# Exploring a nanobody interface with an LCCL domain-containing protein

The target is an LCCL domain-containing protein from Spirochaetia.

Target sequence: MRIKWILPILSVVALAACGPKPIDVQCTDSVQKIKTMTEGKNEFAVKCPAGCGQGSIWGTDIYTTDSSICKAALHAGVIKQDGGKVSVELLPGQDSYEGSERNGVTTSSWPSYGSSFKVK

Starting nanobody (both chains numbered sequentially): QVQLVESGGGSVQAGGSLRLSCAASGNTDSIYFTGWFRQAPGKEREGVAALDWLIGYPYYADSVKGRFTVSLDNAKNTVYLQMNSLKPEDTALYYCAAGTNNYSPGRLTPAAYDYWGQGTQVTVSA

Co-folded model of the target and the binder:
Amino acid sequence: MRIKWILPILSVVALAACGPKPIDVQCTDSVQKIKTMTEGKNEFAVKCPAGCGQGSIWGTDIYTTDSSICKAALHAGVIKQDGGKVSVELLPGQDSYEGSERNGVTTSSWPSYGSSFKVK
Amino acid sequence: QVQLVESGGGSVQAGGSLRLSCAASGNTDSIYFTGWFRQAPGKEREGVAALDWLIGYPYYADSVKGRFTVSLDNAKNTVYLQMNSLKPEDTALYYCAAGTNNYSPGRLTPAAYDYWGQGTQVTVSA
């Protein structure tokens, strides 16, 4: 029925409009704080509010899972002071994490930790 | 405060499959990762597979990669070890263990684990 190229107008546009809903987080929230909301996934999105710059972070590019997600996103340059959506990828832990200063954010070094994340 | 009960052990012929289960109870919110360990007579206990519950990441010993798969049912707090293409050298007493701190990255090291089950026997005949 005529409808096979079916007017993508209808269905395809609507389906393409939504990805998974980002988890709403506070500026200092860590992966460990929000673990019950990730549904056991090792990749998920969060929505960072504007003005995040507080909280502790350890690492550069790869951060400890007790680090503030949104401050790490500022450090990595994924968001600016206006906040926004951040994709989080969970990773195994490392024997060391090197701190740095990037994008106006300073992070700390840390030796060993059990799990990590990166942002994009 | 965490109890672990293994099940699903048994005897199979080489090339066969078994599925082990480990049901966790008690303060399961404290669990960061679970591991499967095995010990054959006269040998030291060795790490086989582990699953990090926070990051959803599996770890495998080289000797089982591609044959064993670890998984978690969050609703039941139950970890599974699917063992395929079993070999006689997989014969051992298999233990489930739980780690409740996140201070180091080792997941296949027995010293990282705070709670242990009593074990379930797997026997693979030639």

All structures and binding effects here are computed predictions, so experiments might show something different.

## S104P and A111K

Q: In the binder's CDR3, S104 grazes target S112, Y113 and G114, while A111 makes no lasting contact. Would S104P with A111K be predicted to lose grip on the target?

A: Yes, its modelled grip loosens greatly, so the starting design remains the current lead. No reliable bound structure emerges. Proline may distort the loop, though the added lysine could also be responsible.

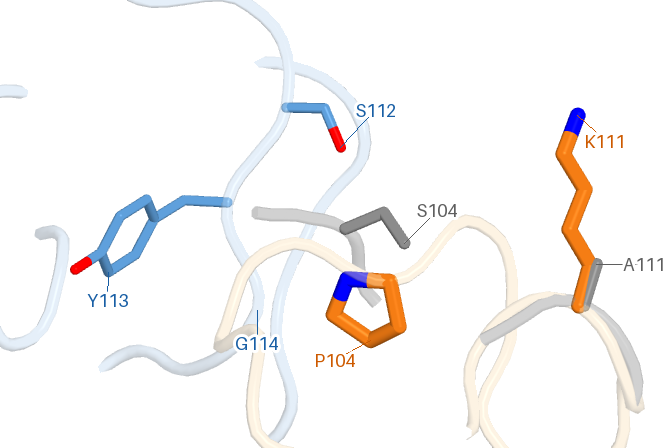
S104P and A111K overlaid on the lead's pose, with old side chains gray, new ones orange, and target S112, Y113 and G114 blue. In every panel, a dashed line is a polar contact in that particular model; only those that persist from model to model count as bonds in the text.

## I55L and S104A

Q: Binder I55, in CDR2, rests against target L90 and S115, and binder S104 skims target S112 to G114. Is I55L with S104A a predicted improvement over the current lead?

A: No, it is a large predicted step backward, and its placement is uncertain. Leucine branches differently from isoleucine and may fit poorly, or the loop may miss serine's hydroxyl.

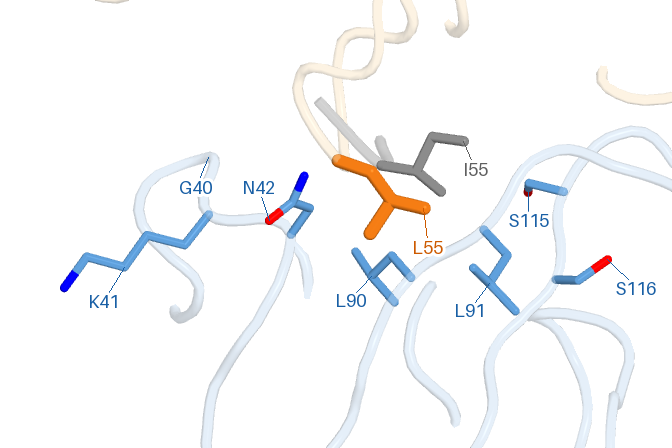
I55L overlaid on the lead's pose near target N42, L90 and S115.

## L54F and N102T

Q: Binder L54, in CDR2, nestles against target Q32, K35 and T65. Binder N102, in CDR3, hydrogen-bonds to target Q32 and S115, contacts Y113 and G114, and pairs backbones with G114. Are L54F and N102T expected to increase affinity?

A: No; a large decrease is expected, with no dependable pose. Phenylalanine may crowd its site, and the shorter threonine may not reach asparagine's partners.

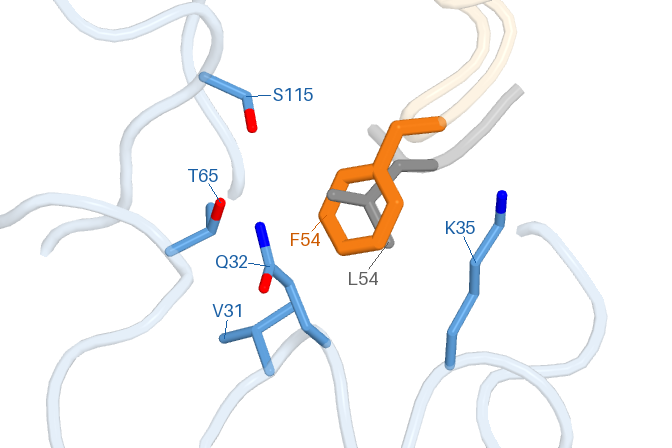
L54F beside target Q32, K35 and T65.

## Y32G and Y59W

Q: Binder Y32, in CDR1, brushes target Q32, and binder Y59, in CDR2, leans on target P92. Is Y32G with Y59W modelled to bind more tightly than the current lead?

A: No, far less tightly in the prediction, which settles on no clear arrangement. Glycine may leave CDR1 less supported, while tryptophan may be too bulky beside the target proline.

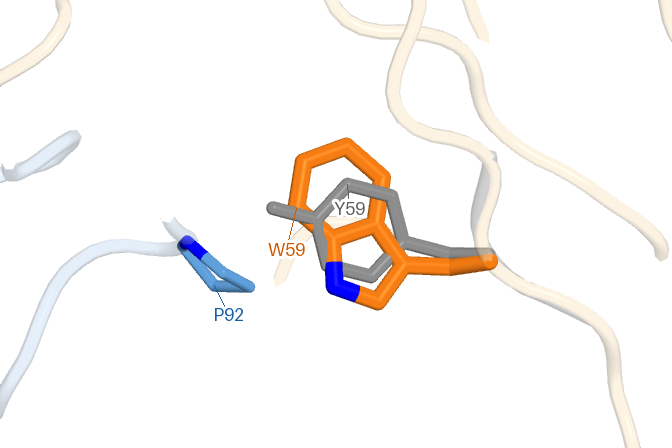
Y59W overlaid on the lead's pose beside target P92.

## N102P and R107Y

Q: Binder N102 hydrogen-bonds to target Q32, G114 and S115. Binder R107, also in CDR3, lies against target G114 and hydrogen-bonds to its backbone. Would N102P with R107Y lose grip in the model?

A: Yes, its predicted grip loosens sharply, leaving no trustworthy pose. Proline lacks both a side-chain amide and a backbone NH, and tyrosine may not reproduce arginine's bond.

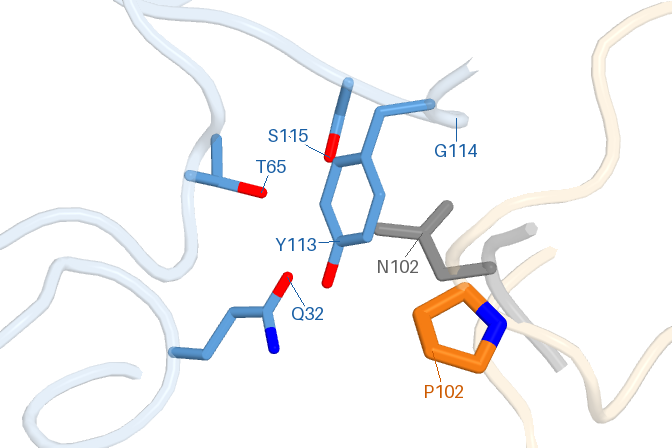
N102P overlaid on the lead's pose among target Q32, G114 and S115.

## Y59R and R107Y

Q: Binder Y59 contacts target P92, and binder R107 holds the backbone of target G114. Does Y59R with R107Y improve predicted binding?

A: No, it is a major computed setback, and its contacts cannot be assigned. Both candidates containing R107Y fare badly, which suggests that arginine matters at 107, although neither tests it alone.

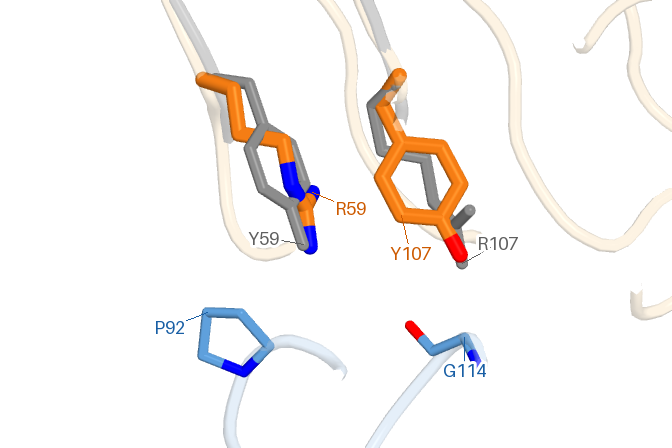
Y59R and R107Y overlaid on the lead's pose near target P92 and G114.

## L54K and P105G

Q: Binder L54 touches target Q32, K35 and T65, while binder P105, in CDR3, sits against target G93. Are L54K and P105G expected to raise affinity?

A: No; a steep drop is expected, without a convincing bound structure. Lysine would bring a positive charge close to target K35, and glycine could slacken a loop that proline stiffens.

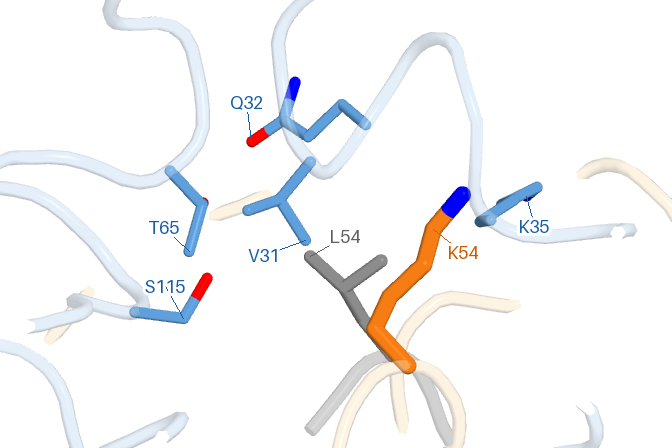
L54K overlaid on the lead's pose near target Q32, K35 and T65.

## D29F and Y103T

Q: Binder D29, in CDR1, makes a backbone hydrogen bond to target K35. Binder Y103, in CDR3, lightly meets target S112 to G114. Is D29F with Y103T predicted to bind more tightly than the current lead?

A: Yes, more tightly by prediction, and it becomes the current lead. Binder F29 keeps the backbone bond and adds contact with target T36, T103 still makes only light contact, and binder I55 now reaches target P92. The phenyl ring may help by covering part of the target helix, but the smaller residue at 103 could also contribute.

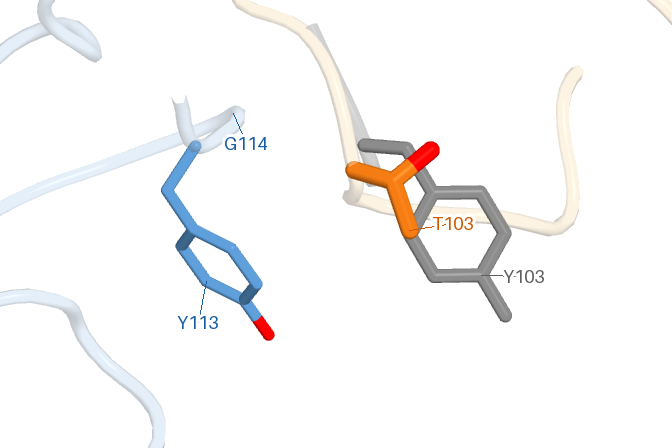
Y103T beside target Y113 and G114.

## P105W and R107H

Q: Binder P105 rests on target G93, and binder R107 bonds to the backbone of target G114. Would P105W with R107H be expected to lose grip?

A: Yes, its modelled grip is much looser and its position unclear. Tryptophan may be too large for this close approach, and histidine too short to stand in for arginine.

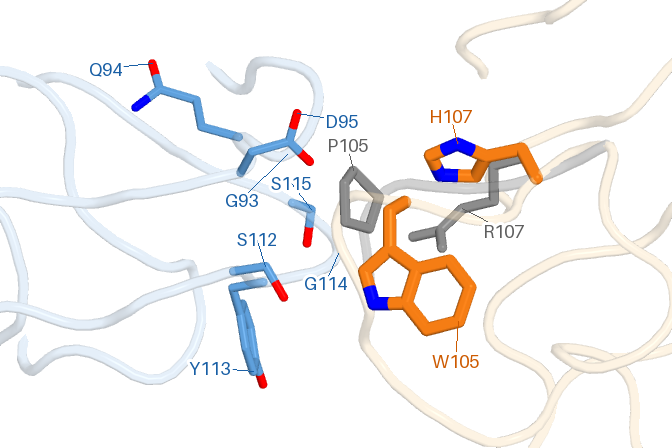
P105W and R107H overlaid on the lead's pose near target G93, Q94 and G114.

## G56H and A111G

Q: Neither binder G56, in CDR2, nor A111, in CDR3, touches the target consistently. Is G56H with A111G a predicted improvement over the current lead?

A: Yes, predicted binding improves, and both replacements are carried forward. Binder H56 lies against target loop residues G40 and K41, while G111 has no stable contact. The histidine ring plausibly widens the interface, though an indirect effect of the glycine remains possible.

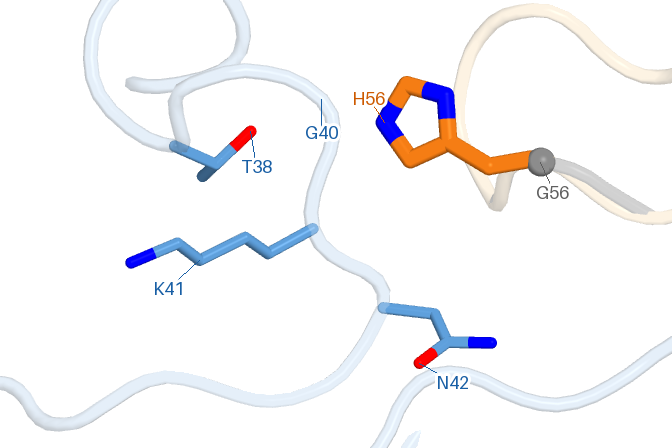
G56H beside target T38, G40, K41 and N42.

## Y32F and S104K

Q: Binder Y32 now presses against target Q32 and hydrogen-bonds to it, while binder S104 grazes target S112 to G114. Are Y32F and S104K expected to increase affinity?

A: No; little change is expected, so the current lead stays. Binder F32 retains contact without the hydrogen bond, and K104 finds no steady partner. Binder T103 settles against target Y113, and binder P105 shifts from target G93 to S112. The tyrosine hydroxyl may be dispensable, or gains and losses may cancel.

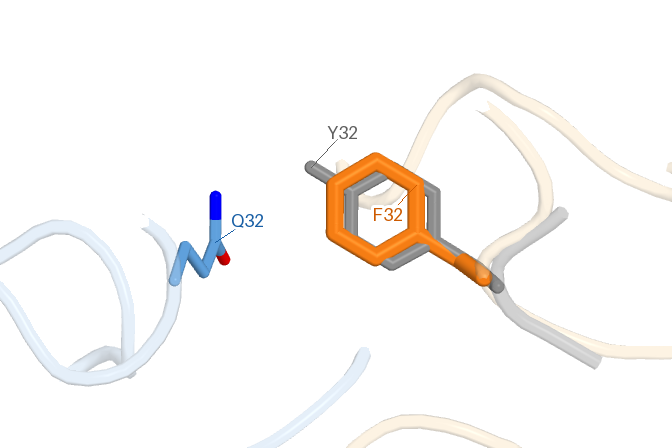
Y32F beside target Q32.

## N102D and R107M

Q: Binder N102 hydrogen-bonds to target Q32 and S115, and both it and binder R107 bond to the backbone of target G114. Is N102D with R107M modelled to bind more tightly?

A: No, predicted binding is far weaker, with no reliable pose. Aspartate resembles asparagine in shape, but both new side chains lack hydrogen-bond donors, which this patch may require.

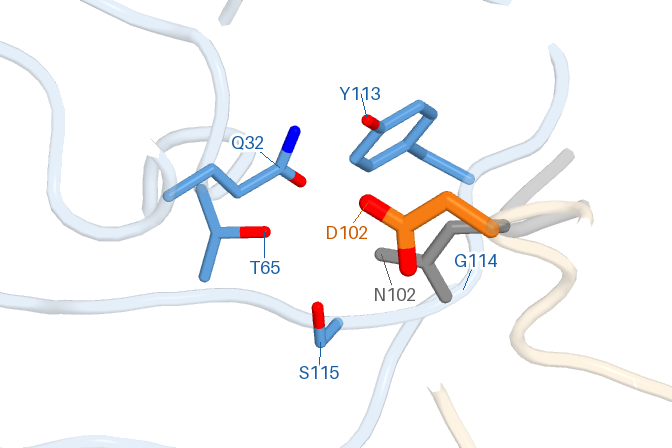
N102D overlaid on the lead's pose among target Q32, G114 and S115.

## L54M and P105Y

Q: Binder L54 now fits against target V31, Q32, K35 and T65, and binder P105 meets target G93. Would L54M with P105Y lose grip in the model?

A: Yes, its predicted grip weakens greatly, and it cannot be placed with confidence. Methionine is hydrophobic but may not match leucine's branched shape, while tyrosine adds bulk and removes proline's constraint.

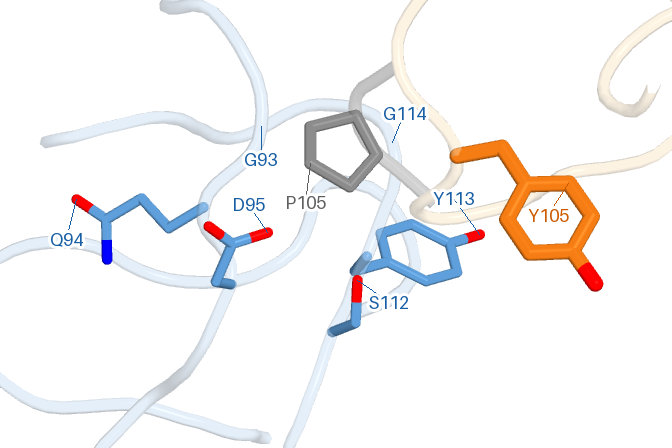
P105Y overlaid on the lead's pose near target G93, Q94 and S112.

## Y57R and Y59S

Q: In the binder's CDR2, Y57 leans on target P92, which binder Y59 now only brushes. Does Y57R with Y59S improve on the current lead's predicted binding?

A: No, it is a large predicted step backward, with uncertain contacts. Aromatic rings often stack well against proline, so removing both may cost the binder a good match for target P92.

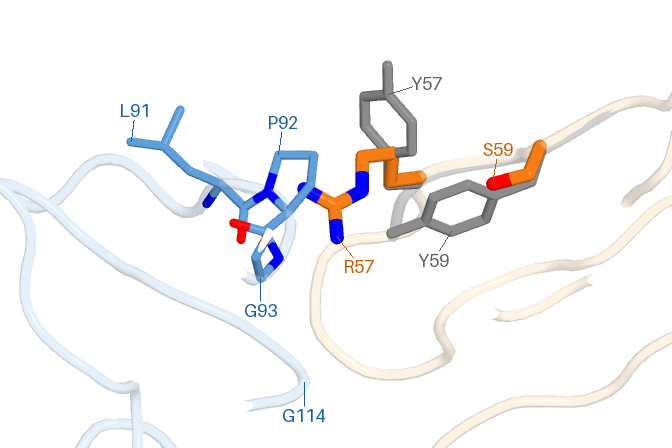
Y57R and Y59S overlaid on the lead's pose near target L91, P92 and G93.

## I55V and T103G

Q: Binder I55 contacts target L90, P92 and S115, while binder T103 skims target S112 to G114. Are I55V and T103G expected to raise affinity?

A: No; a decrease is expected. Binder V55 trades target P92 for L91 and gains a backbone hydrogen bond to target N42, while binder G103 grazes only target S112 and Y113. Other gains include a bond from binder H56 to the backbone of target G40. These contacts do not readily explain the decline; a less filled site or a floppier CDR3 might.

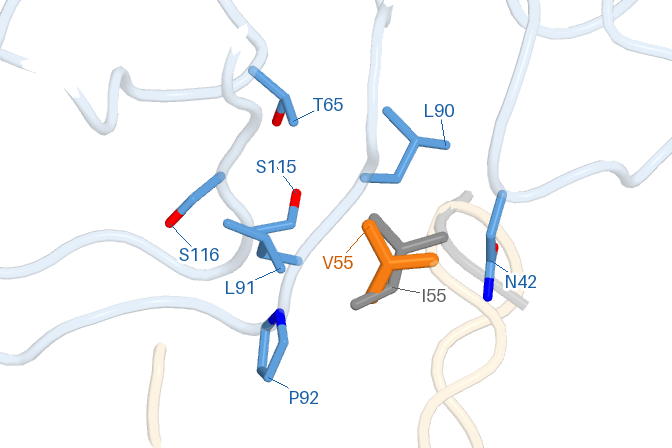
I55V among target N42, L90, L91, P92 and S115.

## H56Y and P105A

Q: Binder H56 lies against target G40 and K41, and binder P105 against target G93. Is H56Y with P105A predicted to bind more tightly than the current lead?

A: No, much less tightly in the model, and no clear pose emerges. Tyrosine may crowd the target loop. However, every candidate replacing P105 fares badly whatever the new residue's size, hinting that proline's rigidity matters, though each carries another replacement.

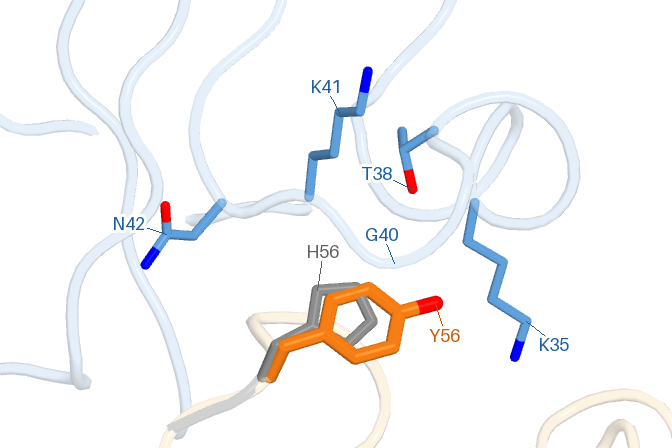
H56Y beside target G40, K41 and N42.

## Y32F and P58T

Q: Binder Y32 touches and hydrogen-bonds to target Q32, while binder P58, in CDR2, has no lasting target contact. Would Y32F with P58T be predicted to lose grip?

A: No, its modelled grip tightens, and it becomes the current lead. Binder F32 keeps its contact without the bond, and T58 stays off the interface. Neighboring Y57 gains a hydrogen bond to the backbone of target L90 and contact with target L91. Since Y32F gave no gain alongside S104K, P58T is the likelier contributor, perhaps by letting CDR2 adjust.

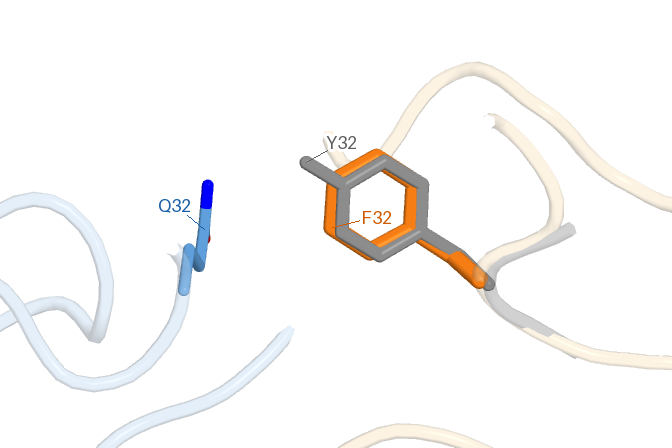
Y32F next to target Q32.

## F29R and L54S

Q: Binder F29 covers target K35 and T36, with a backbone bond to K35. Binder L54 meets target V31, Q32, K35 and T65. Is F29R with L54S a predicted improvement?

A: No, computed binding falls sharply, and the current lead stays. Binder R29 only grazes target K35, and S54 retains K35 alone. Binder N102 loses target Y113, although binder Y57 and P105 gain packing with target L90 and Q94, respectively. Lost hydrophobic coverage of the helix is a likely cause, perhaps worsened by repulsion between arginine and target K35.

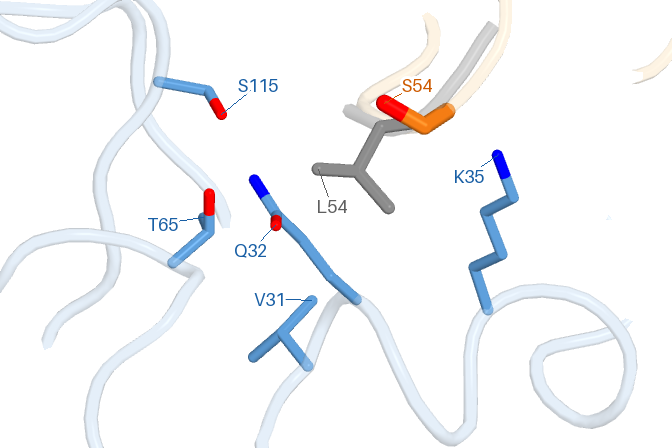
L54S beside target V31, Q32, K35 and T65.

## The resulting design

The best design carries D29F, Y32F, G56H, P58T, Y103T and A111G. It is predicted to bind far better than the start, with a confidently modelled interface.

Final sequence: QVQLVESGGGSVQAGGSLRLSCAASGNTFSIFFTGWFRQAPGKEREGVAALDWLIHYTYYADSVKGRFTVSLDNAKNTVYLQMNSLKPEDTALYYCAAGTNNTSPGRLTPGAYDYWGQGTQVTVSA

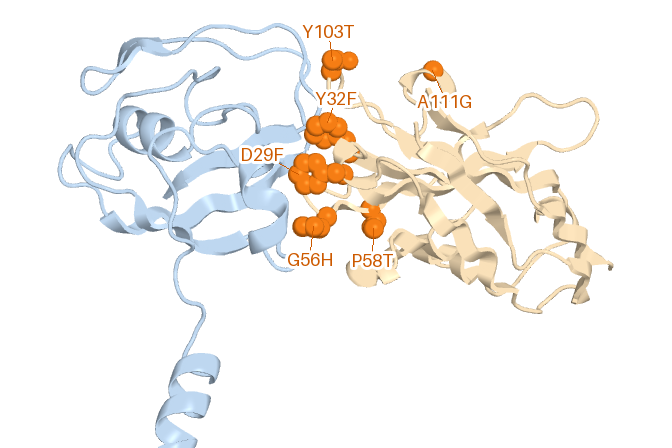
The whole final complex, with the target pale blue, the binder pale orange and side chains that differ from the start as orange spheres.

## What this target wants from a binder

Because replacements come in pairs, individual preferences are inferences. In CDR3, the predictions favor hydrogen-bond donors at binder N102 and R107, facing target G114 and S115, and a compact, rigid P105 against target G93.

They also favor hydrophobic coverage of the target helix around Q32, K35 and T36, supplied by aromatic binder F29 and F32 and branched L54. Binder I55 and an aromatic Y57 suit target L90 to P92, with binder Y59 best left alone. Binder H56 extends the interface to target G40 and K41, and threonine at binder 58 may help position its neighbor.

The predictions argue against removing the donors at binder 102 and 107, replacing proline at 105, reshaping the side chains at 54 and 55, stripping the rings near target P92, or placing positive charge beside target K35.